The binder covered a surface of steroid delta-isomerase from Spongiibacteraceae made up of one face of a helix and the neighbouring strands and loops, with hydrophobic side chains lying among charged and polar ones.

Target sequence: MNLLELFEVSKNPKIAAVERYIKALSAHDIATIDDLFADDATIEDPVGSELIIGKAAILRFYEVGFSSGISARLDGAVRLAANHAVFPFVVELNPGNGEVRMEIIDQFSFNDENKVVAMKAFWSEANMSTP

Starting minibinder, 67 residues: MKKYDKDKKDMNYRMLAFLALFGLNRDGFSDEEVEAAYQKIKAKAETAKSLTEFIDFLVDLLKELLN

Backbone model:
Amino acid sequence: MNLLELFEVSKNPKIAAVERYIKALSAHDIATIDDLFADDATIEDPVGSELIIGKAAILRFYEVGFSSGISARLDGAVRLAANHAVFPFVVELNPGNGEVRMEIIDQFSFNDENKVVAMKAFWSEANMSTP
Amino acid sequence: MKKYDKDKKDMNYRMLAFLALFGLNRDGFSDEEVEAAYQKIKAKAETAKSLTEFIDFLVDLLKELLN
């Protein structure tokens, strides 16, 4: 572990932010979403759609999503490069009952305070299924 | 200008509508109540000038129905 400490593998704040985000999705935790995003952040979800601009609009976006009772889990390792984290995750409605599963990759871009300033979600109908 | 056609640009509107209606059904609203909400959401999707306006409508509708 000593040599790996030079790379800060076990303590990277961007990985911690992604883990907090995924937990917040399952907990429907608006307060954590509020803490993770910068005030002037944007969301593009899915990629190719109209941007949601500013934290107030972002929080309302998640309010709608959380009203459905989503759960979420990471579906692989968080990849880091420069000021970005890219991570695969799964969102489910009513897990285990064959409702809906969405397989998504998000990209977070962070500012120097490690707040999310931009989020892009990569998914389409091809990534939706009934488990 | 916003378009309400079946291309991939409409995915976020359809996803948000689905999530809101799913939540109402899970919370025990009757089929008739969910259908009434669907008709309001559909009408708003036709007139909304932006995604943010549509999201605001959904939040307000959900708050109204859940008291």

All structures and outcomes described here were computed, and none was measured.

At the start, binder helix 1 lay against target P46, F61, V64, L93 and W123, while helix 3 met target I52, R60 and E63. This design was the first baseline, and each mutant was built on and compared with the baseline of the moment.

## Mutant 1

Bearing M to I at position 11, L to Q at position 16 and F to N at position 22, the binder was predicted to bind far less strongly. The original helix 1 residues had covered target W123, F61 and L93, respectively. The mutant could not be placed reliably, perhaps because polar amides suited this greasy surface poorly.

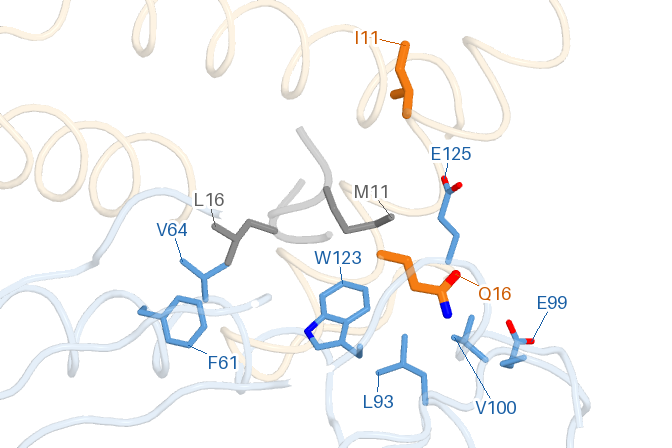
M to I at position 11 and L to Q at position 16, overlaid on the earlier pose (old side chains gray, new orange), with target F61, V64 and W123 in blue. The close-ups each come from a single predicted structure, whose polar contacts are dashed; the text goes by what most predictions agree on, which may be fewer bonds.

## Mutant 2

With M to L at position 11 and D to S at position 56, the target was expected to be held more weakly. Binder D56, in helix 3, had formed a salt bridge with target R60, which neutral serine could not replace. That loss was a plausible cause, though no dependable structure emerged to separate it from the change at position 11.

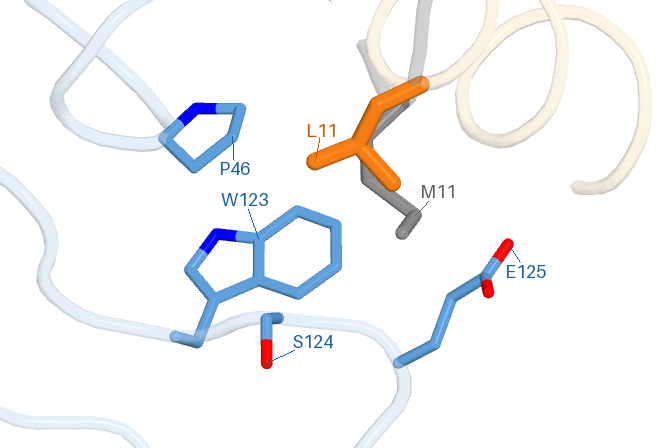
M to L at position 11, with target P46, W123, S124 and E125.

## Mutant 3

The mutant with M to P at position 11 and L to M at position 16 was modelled as associating far less readily than the baseline. Its placement was uncertain. Proline lacks a backbone amide hydrogen and may have distorted helix 1 where it had met target P46 and W123.

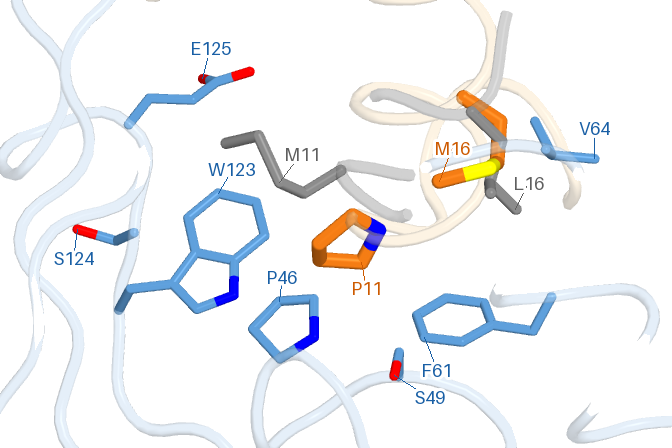
M to P at position 11 and L to M at position 16, with target P46, F61, V64 and W123.

## Mutant 4

Together, M to L at position 11, N to S at position 12 and L to K at position 51 were predicted to leave the binder far better able to bind. Binder K51, in helix 3, kept leucine's contacts with target E50 and I52 and added hydrogen bonds to target S49 and the backbone of D45 and E50. A long, positively charged side chain probably suited this acidic loop.

In helix 1, L11 additionally reached target E125, the smaller S12 eased away from target S49, and M15 gained packing against target M102 and M128. The substitutions shared the credit, and all three entered the baseline.

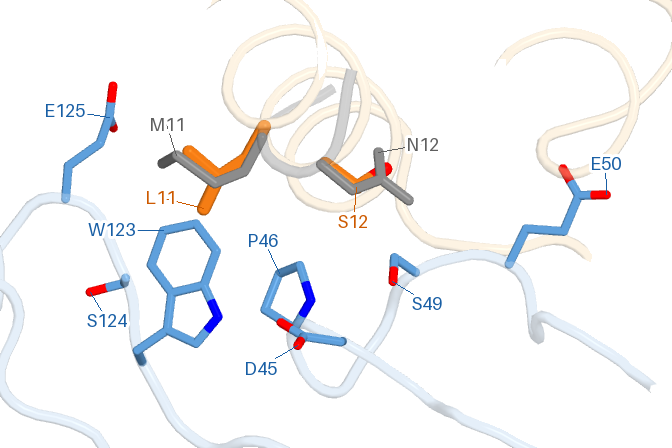
M to L at position 11 and N to S at position 12, with target P46, S49, W123 and E125.

## Mutant 5

Swapping Y to M at position 4, R to Y at position 26 and K to G at position 63 gave a far weaker predicted binder. Binder position 4, in a loop, lost its hold on target S49 and E50. Binder Y26 rested on target P95, whereas arginine had hydrogen-bonded to the backbone of target S67 and S68. Glycine removed a salt bridge to target E63, and the binder shifted, plausibly through these combined losses.

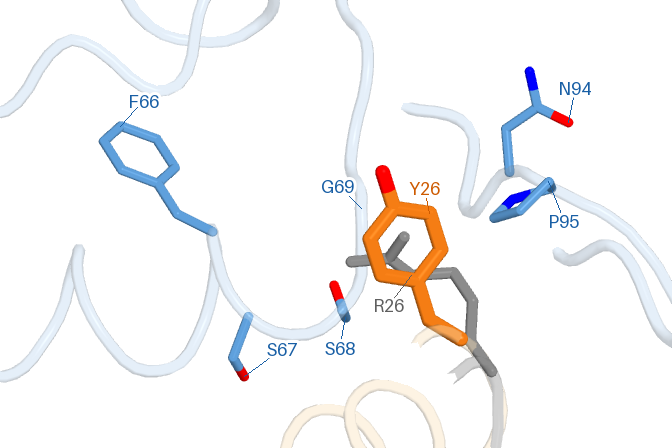
R to Y at position 26, with target S67, S68 and P95.

## Mutant 6

This mutant carried F to Y at position 18 and D to L at position 56; predicted binding was greatly diminished. No trustworthy complex resulted. The new hydroxyl may have been unwelcome beside target L93 and V100, and leucine could not pair with the charge of target R60.

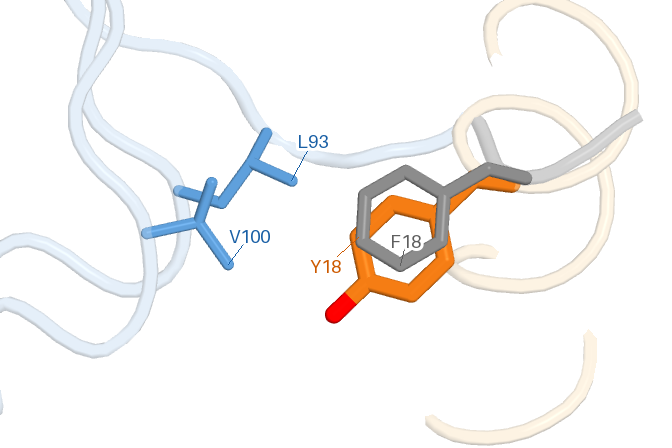
F to Y at position 18, overlaid on the earlier pose, with target L93 and V100.

## Mutant 7

Bearing Y to H at position 4 and G to L at position 23, the binder was computed to bind far less strongly. Binder G23, in helix 1, had grazed target S67 and S68, so leucine may have lacked room. Histidine may also have replaced tyrosine poorly against target S49 and E50, but the model was too uncertain to tell.

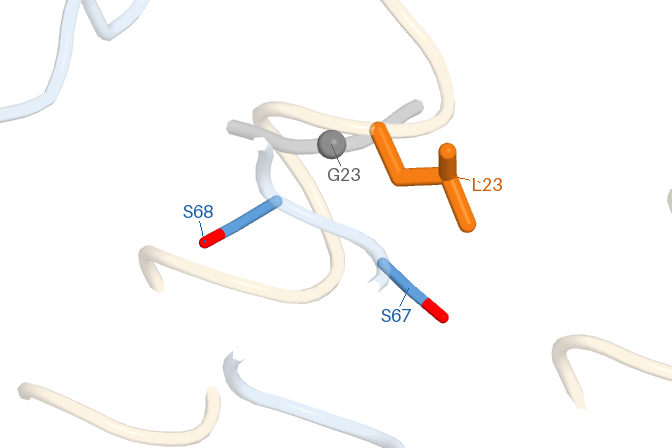
G to L at position 23, with target S67 and S68.

## Mutant 8

With S to T at position 12, L to A at position 16 and K to E at position 51, the target was expected to be held far more weakly. No reliable arrangement was found. Glutamate could not donate lysine's side-chain hydrogen bonds and may have been repelled by target D45 and E50, although its effect was not isolated.

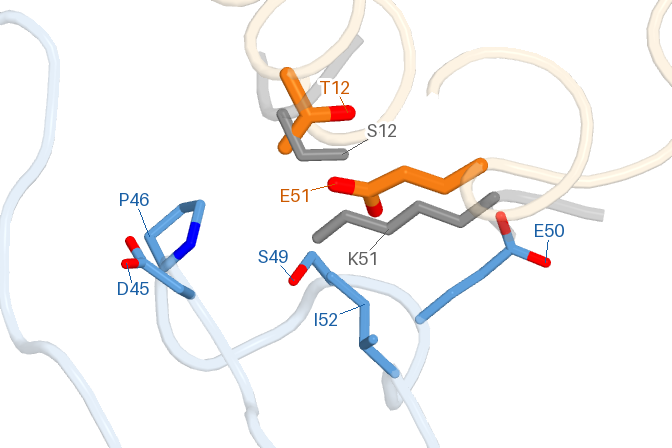
K to E at position 51 and S to T at position 12, with target D45, S49 and E50.

## Mutant 9

The mutant with F to V at position 22 and L to R at position 62 was modelled as associating far more readily than the baseline. Binder V22 still met target S68 and L93 and, along with binder F18, now reached target P95. In helix 3, R62 lay against target S67, which leucine had only brushed.

The smaller valine may have let helix 1 settle against the target's P95 loop, outweighing lost contacts such as binder L16 with target V64 and binder L19 with target L93. Both substitutions were carried forward.

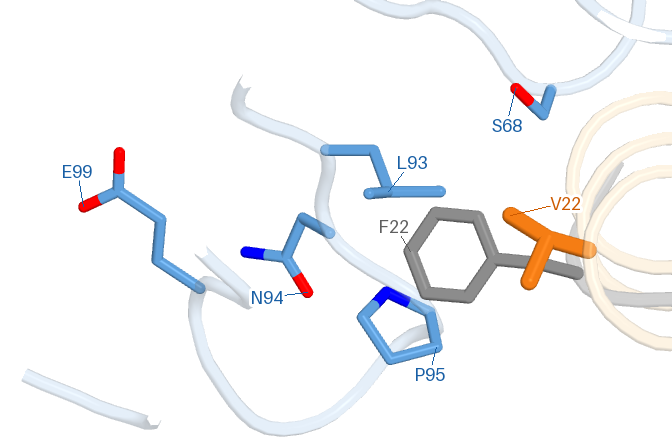
F to V at position 22, with target S68, L93 and P95.

## Mutant 10

Together, L to I at position 11 and V to F at position 22 were predicted to leave the binder less able to bind. Binder I11 lost target S124, and binder F18 moved from target P95 back to V100. The return of this older packing, with binder R62 still present, suggested that size at position 22 mattered, though isoleucine may have contributed.

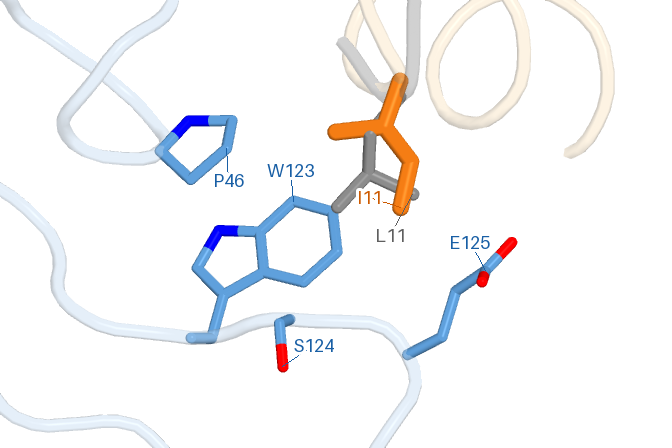
L to I at position 11, with target P46, W123, S124 and E125.

## Mutant 11

Swapping K to Y at position 3 and K to I at position 8 gave a stronger predicted binder. Neither loop lysine had held the target steadily, nor did the isoleucine, but binder Y3 lay against target P95, as aromatic rings often do with proline. Nearby, binder M1 gained target V100 and M128, and binder Y4 hydrogen-bonded to target E125. This apparently outweighed losses that included a hydrogen bond from binder Y13 to target E50. Both substitutions joined the baseline.

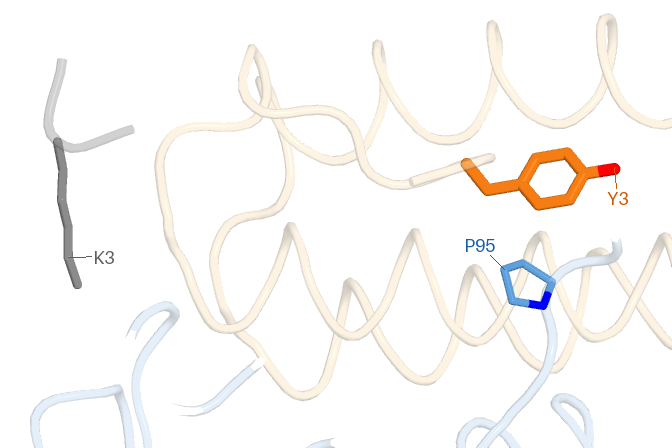
K to Y at position 3, with target P95 and the old binder overlaid on the new pose.

## Mutant 12

This mutant carried N to E at position 25 and I to V at position 55; predicted binding was greatly diminished. Binder N25 had only skimmed target P95, whereas I55 in helix 3 had nestled among target I52, R60 and F61. Valine may have underfilled that space, though no credible structure was available to show it.

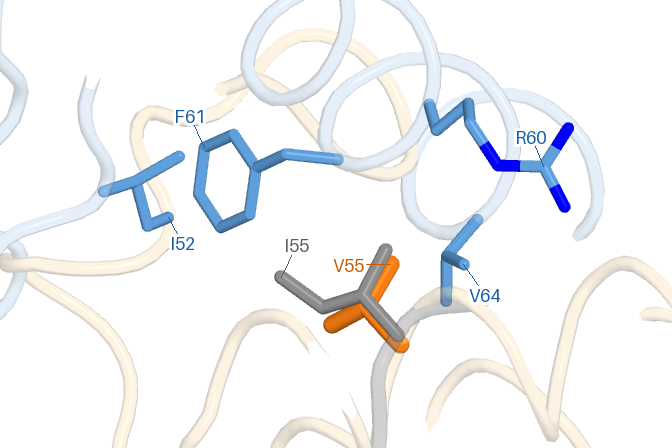
I to V at position 55, overlaid on the earlier pose, with target I52, R60 and F61.

## Mutant 13

Bearing K to R at position 6, R to D at position 14 and R to A at position 62, the binder was predicted to bind far less strongly. Its position was unresolved. Aspartate probably turned helix 1's salt bridge with target E125 into repulsion, while alanine lacked arginine's reach toward target S67.

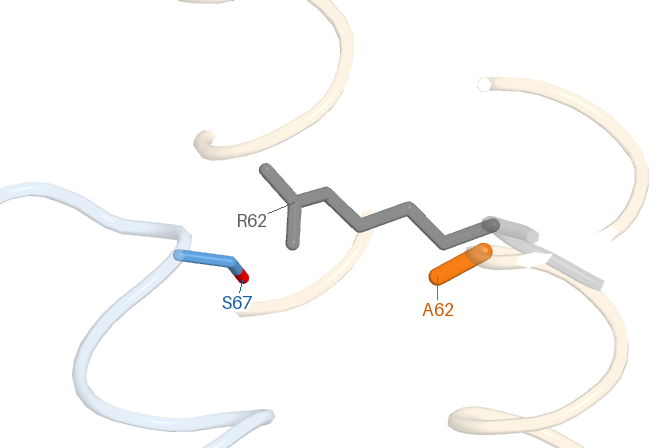
R to A at position 62, overlaid on the earlier pose, with target S67.

## Mutant 14

With L to A at position 16 and D to K at position 27, the target was expected to be held about as tightly, and the baseline stood. Alanine gave up leucine's packing on target F61 and scarcely reached V64, while binder position 27 made no lasting contact either way. That packing seemed dispensable, pointing to the other substitutions as the trouble in mutant 8.

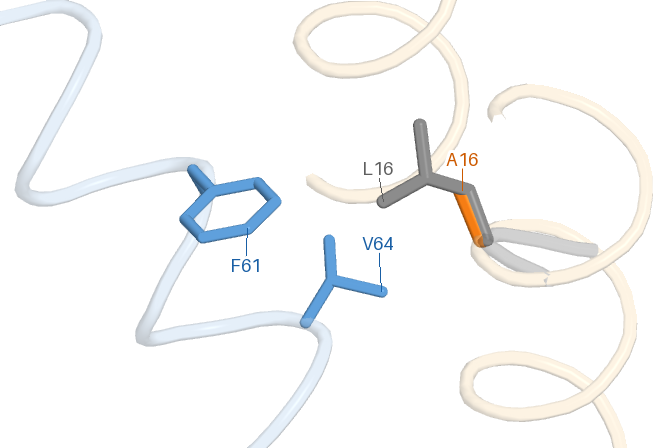
L to A at position 16, with target F61 and V64.

## Mutant 15

The mutant with G to S at position 23, S to R at position 50 and D to F at position 60 was modelled as associating far less readily. It had no well-defined placement. Phenylalanine could not keep binder D60's salt bridge to target R60, and serine may have crowded target S67. The role of the binder's loop position 50, previously just touching target E50, was unclear.

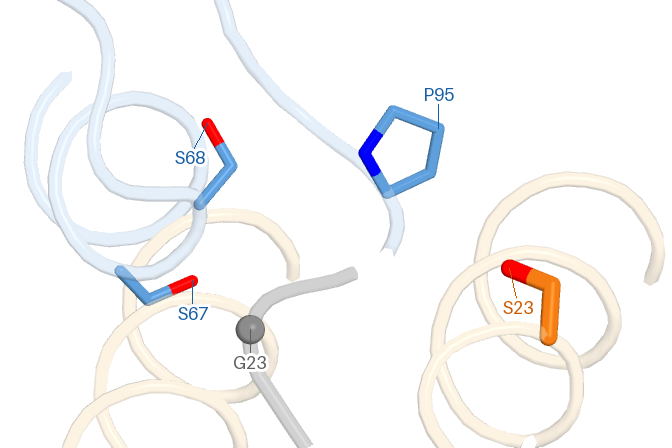
G to S at position 23, overlaid on the earlier pose, with target S67, S68 and P95.

## Mutant 16

Together, K to R at position 6 and D to E at position 60 were predicted to leave the binder about as able to bind. Binder E60 kept the salt bridge to target R60, and binder R6 added one to target E125, while binder L16 lost target V64. Salt bridges in contact with water often yield little, which may have applied here. Neither substitution was kept.

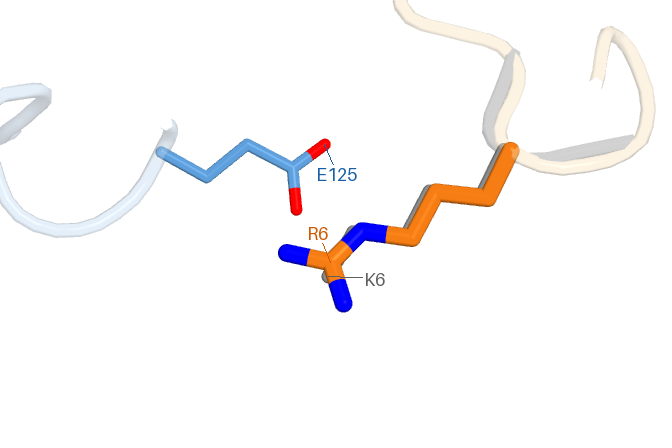
K to R at position 6, with target E125.

## Mutant 17

Swapping F to M at position 18, L to Y at position 19 and N to E at position 25 gave a roughly equal predicted binder, leaving the baseline unchanged. Binder Y19 spread onto target V64, I70 and L93, and binder M18 traded target L93 for V100. Binder Y3 lost target P95, perhaps offsetting the gains. Binder E25 stayed peripheral and seemed tolerated, making valine the likelier cause in mutant 12.

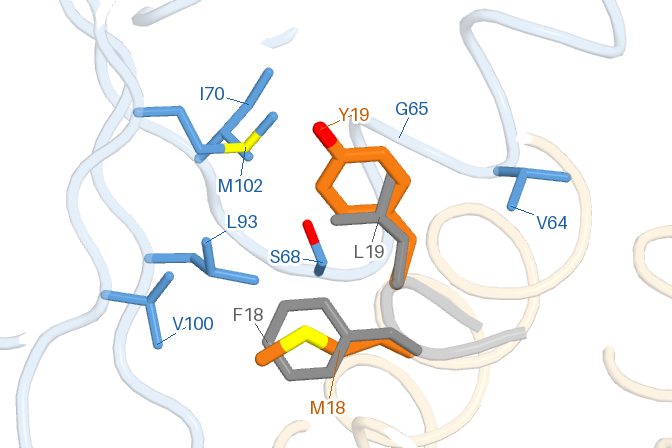
L to Y at position 19 and F to M at position 18, with target V64, I70, L93 and V100.

## Mutant 18

This mutant carried Y to R at position 4 and G to S at position 23; predicted binding was diminished. Arginine lost tyrosine's contacts with target E125 and M128, and binder M1 and Y3 also let go, suggesting that Y4 had anchored the loop. New contacts from binder S23 to target S67 and binder N25 to target P95 apparently did not compensate.

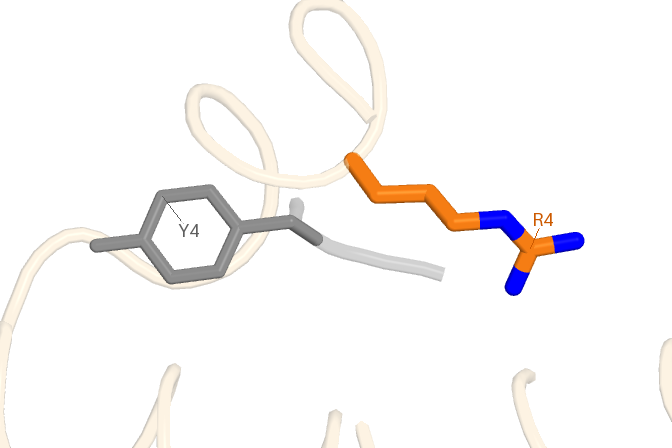
Y to R at position 4, with the old binder overlaid on the new pose.

## What the predictions favored

Mutant 11 was the best design overall, with a confidently modelled interface and far stronger predicted binding than the start. It carried Y3, I8, L11, S12, V22, K51 and R62 in place of the starting residues.

Final sequence: MKYYDKDIKDLSYRMLAFLALVGLNRDGFSDEEVEAAYQKIKAKAETAKSKTEFIDFLVDLRKELLN

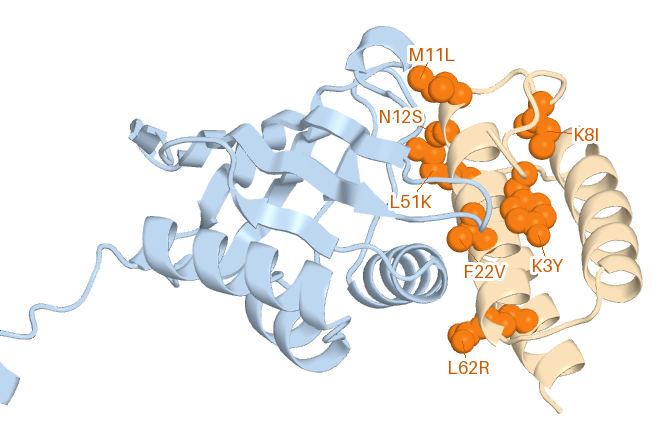
The final complex, with the target pale blue, the binder pale orange and side chains differing from the start as orange spheres.

The predictions favored a hydrophobic face on binder helix 1, with L11 and M15 against target W123, and F18 and a compact V22 against target L93 and P95. On helix 3, they favored lysine at position 51 beside the acidic target loop and isoleucine at position 55 against target I52 and F61. Around these lay binder tyrosines at positions 3 and 4, R14 paired with target E125, arginines at 26 and 62 near target S67, and acidic residues at 56 and 60 facing target R60.

Binder positions 16, 18 and 19 tolerated some change. Mutants fared worse when they reversed the charge at binder position 14 or 51, removed the acid at 56 or 60, enlarged G23, shortened I55, replaced Y4 or put proline at 11. Because substitutions always came in groups, each of these preferences remained an inference.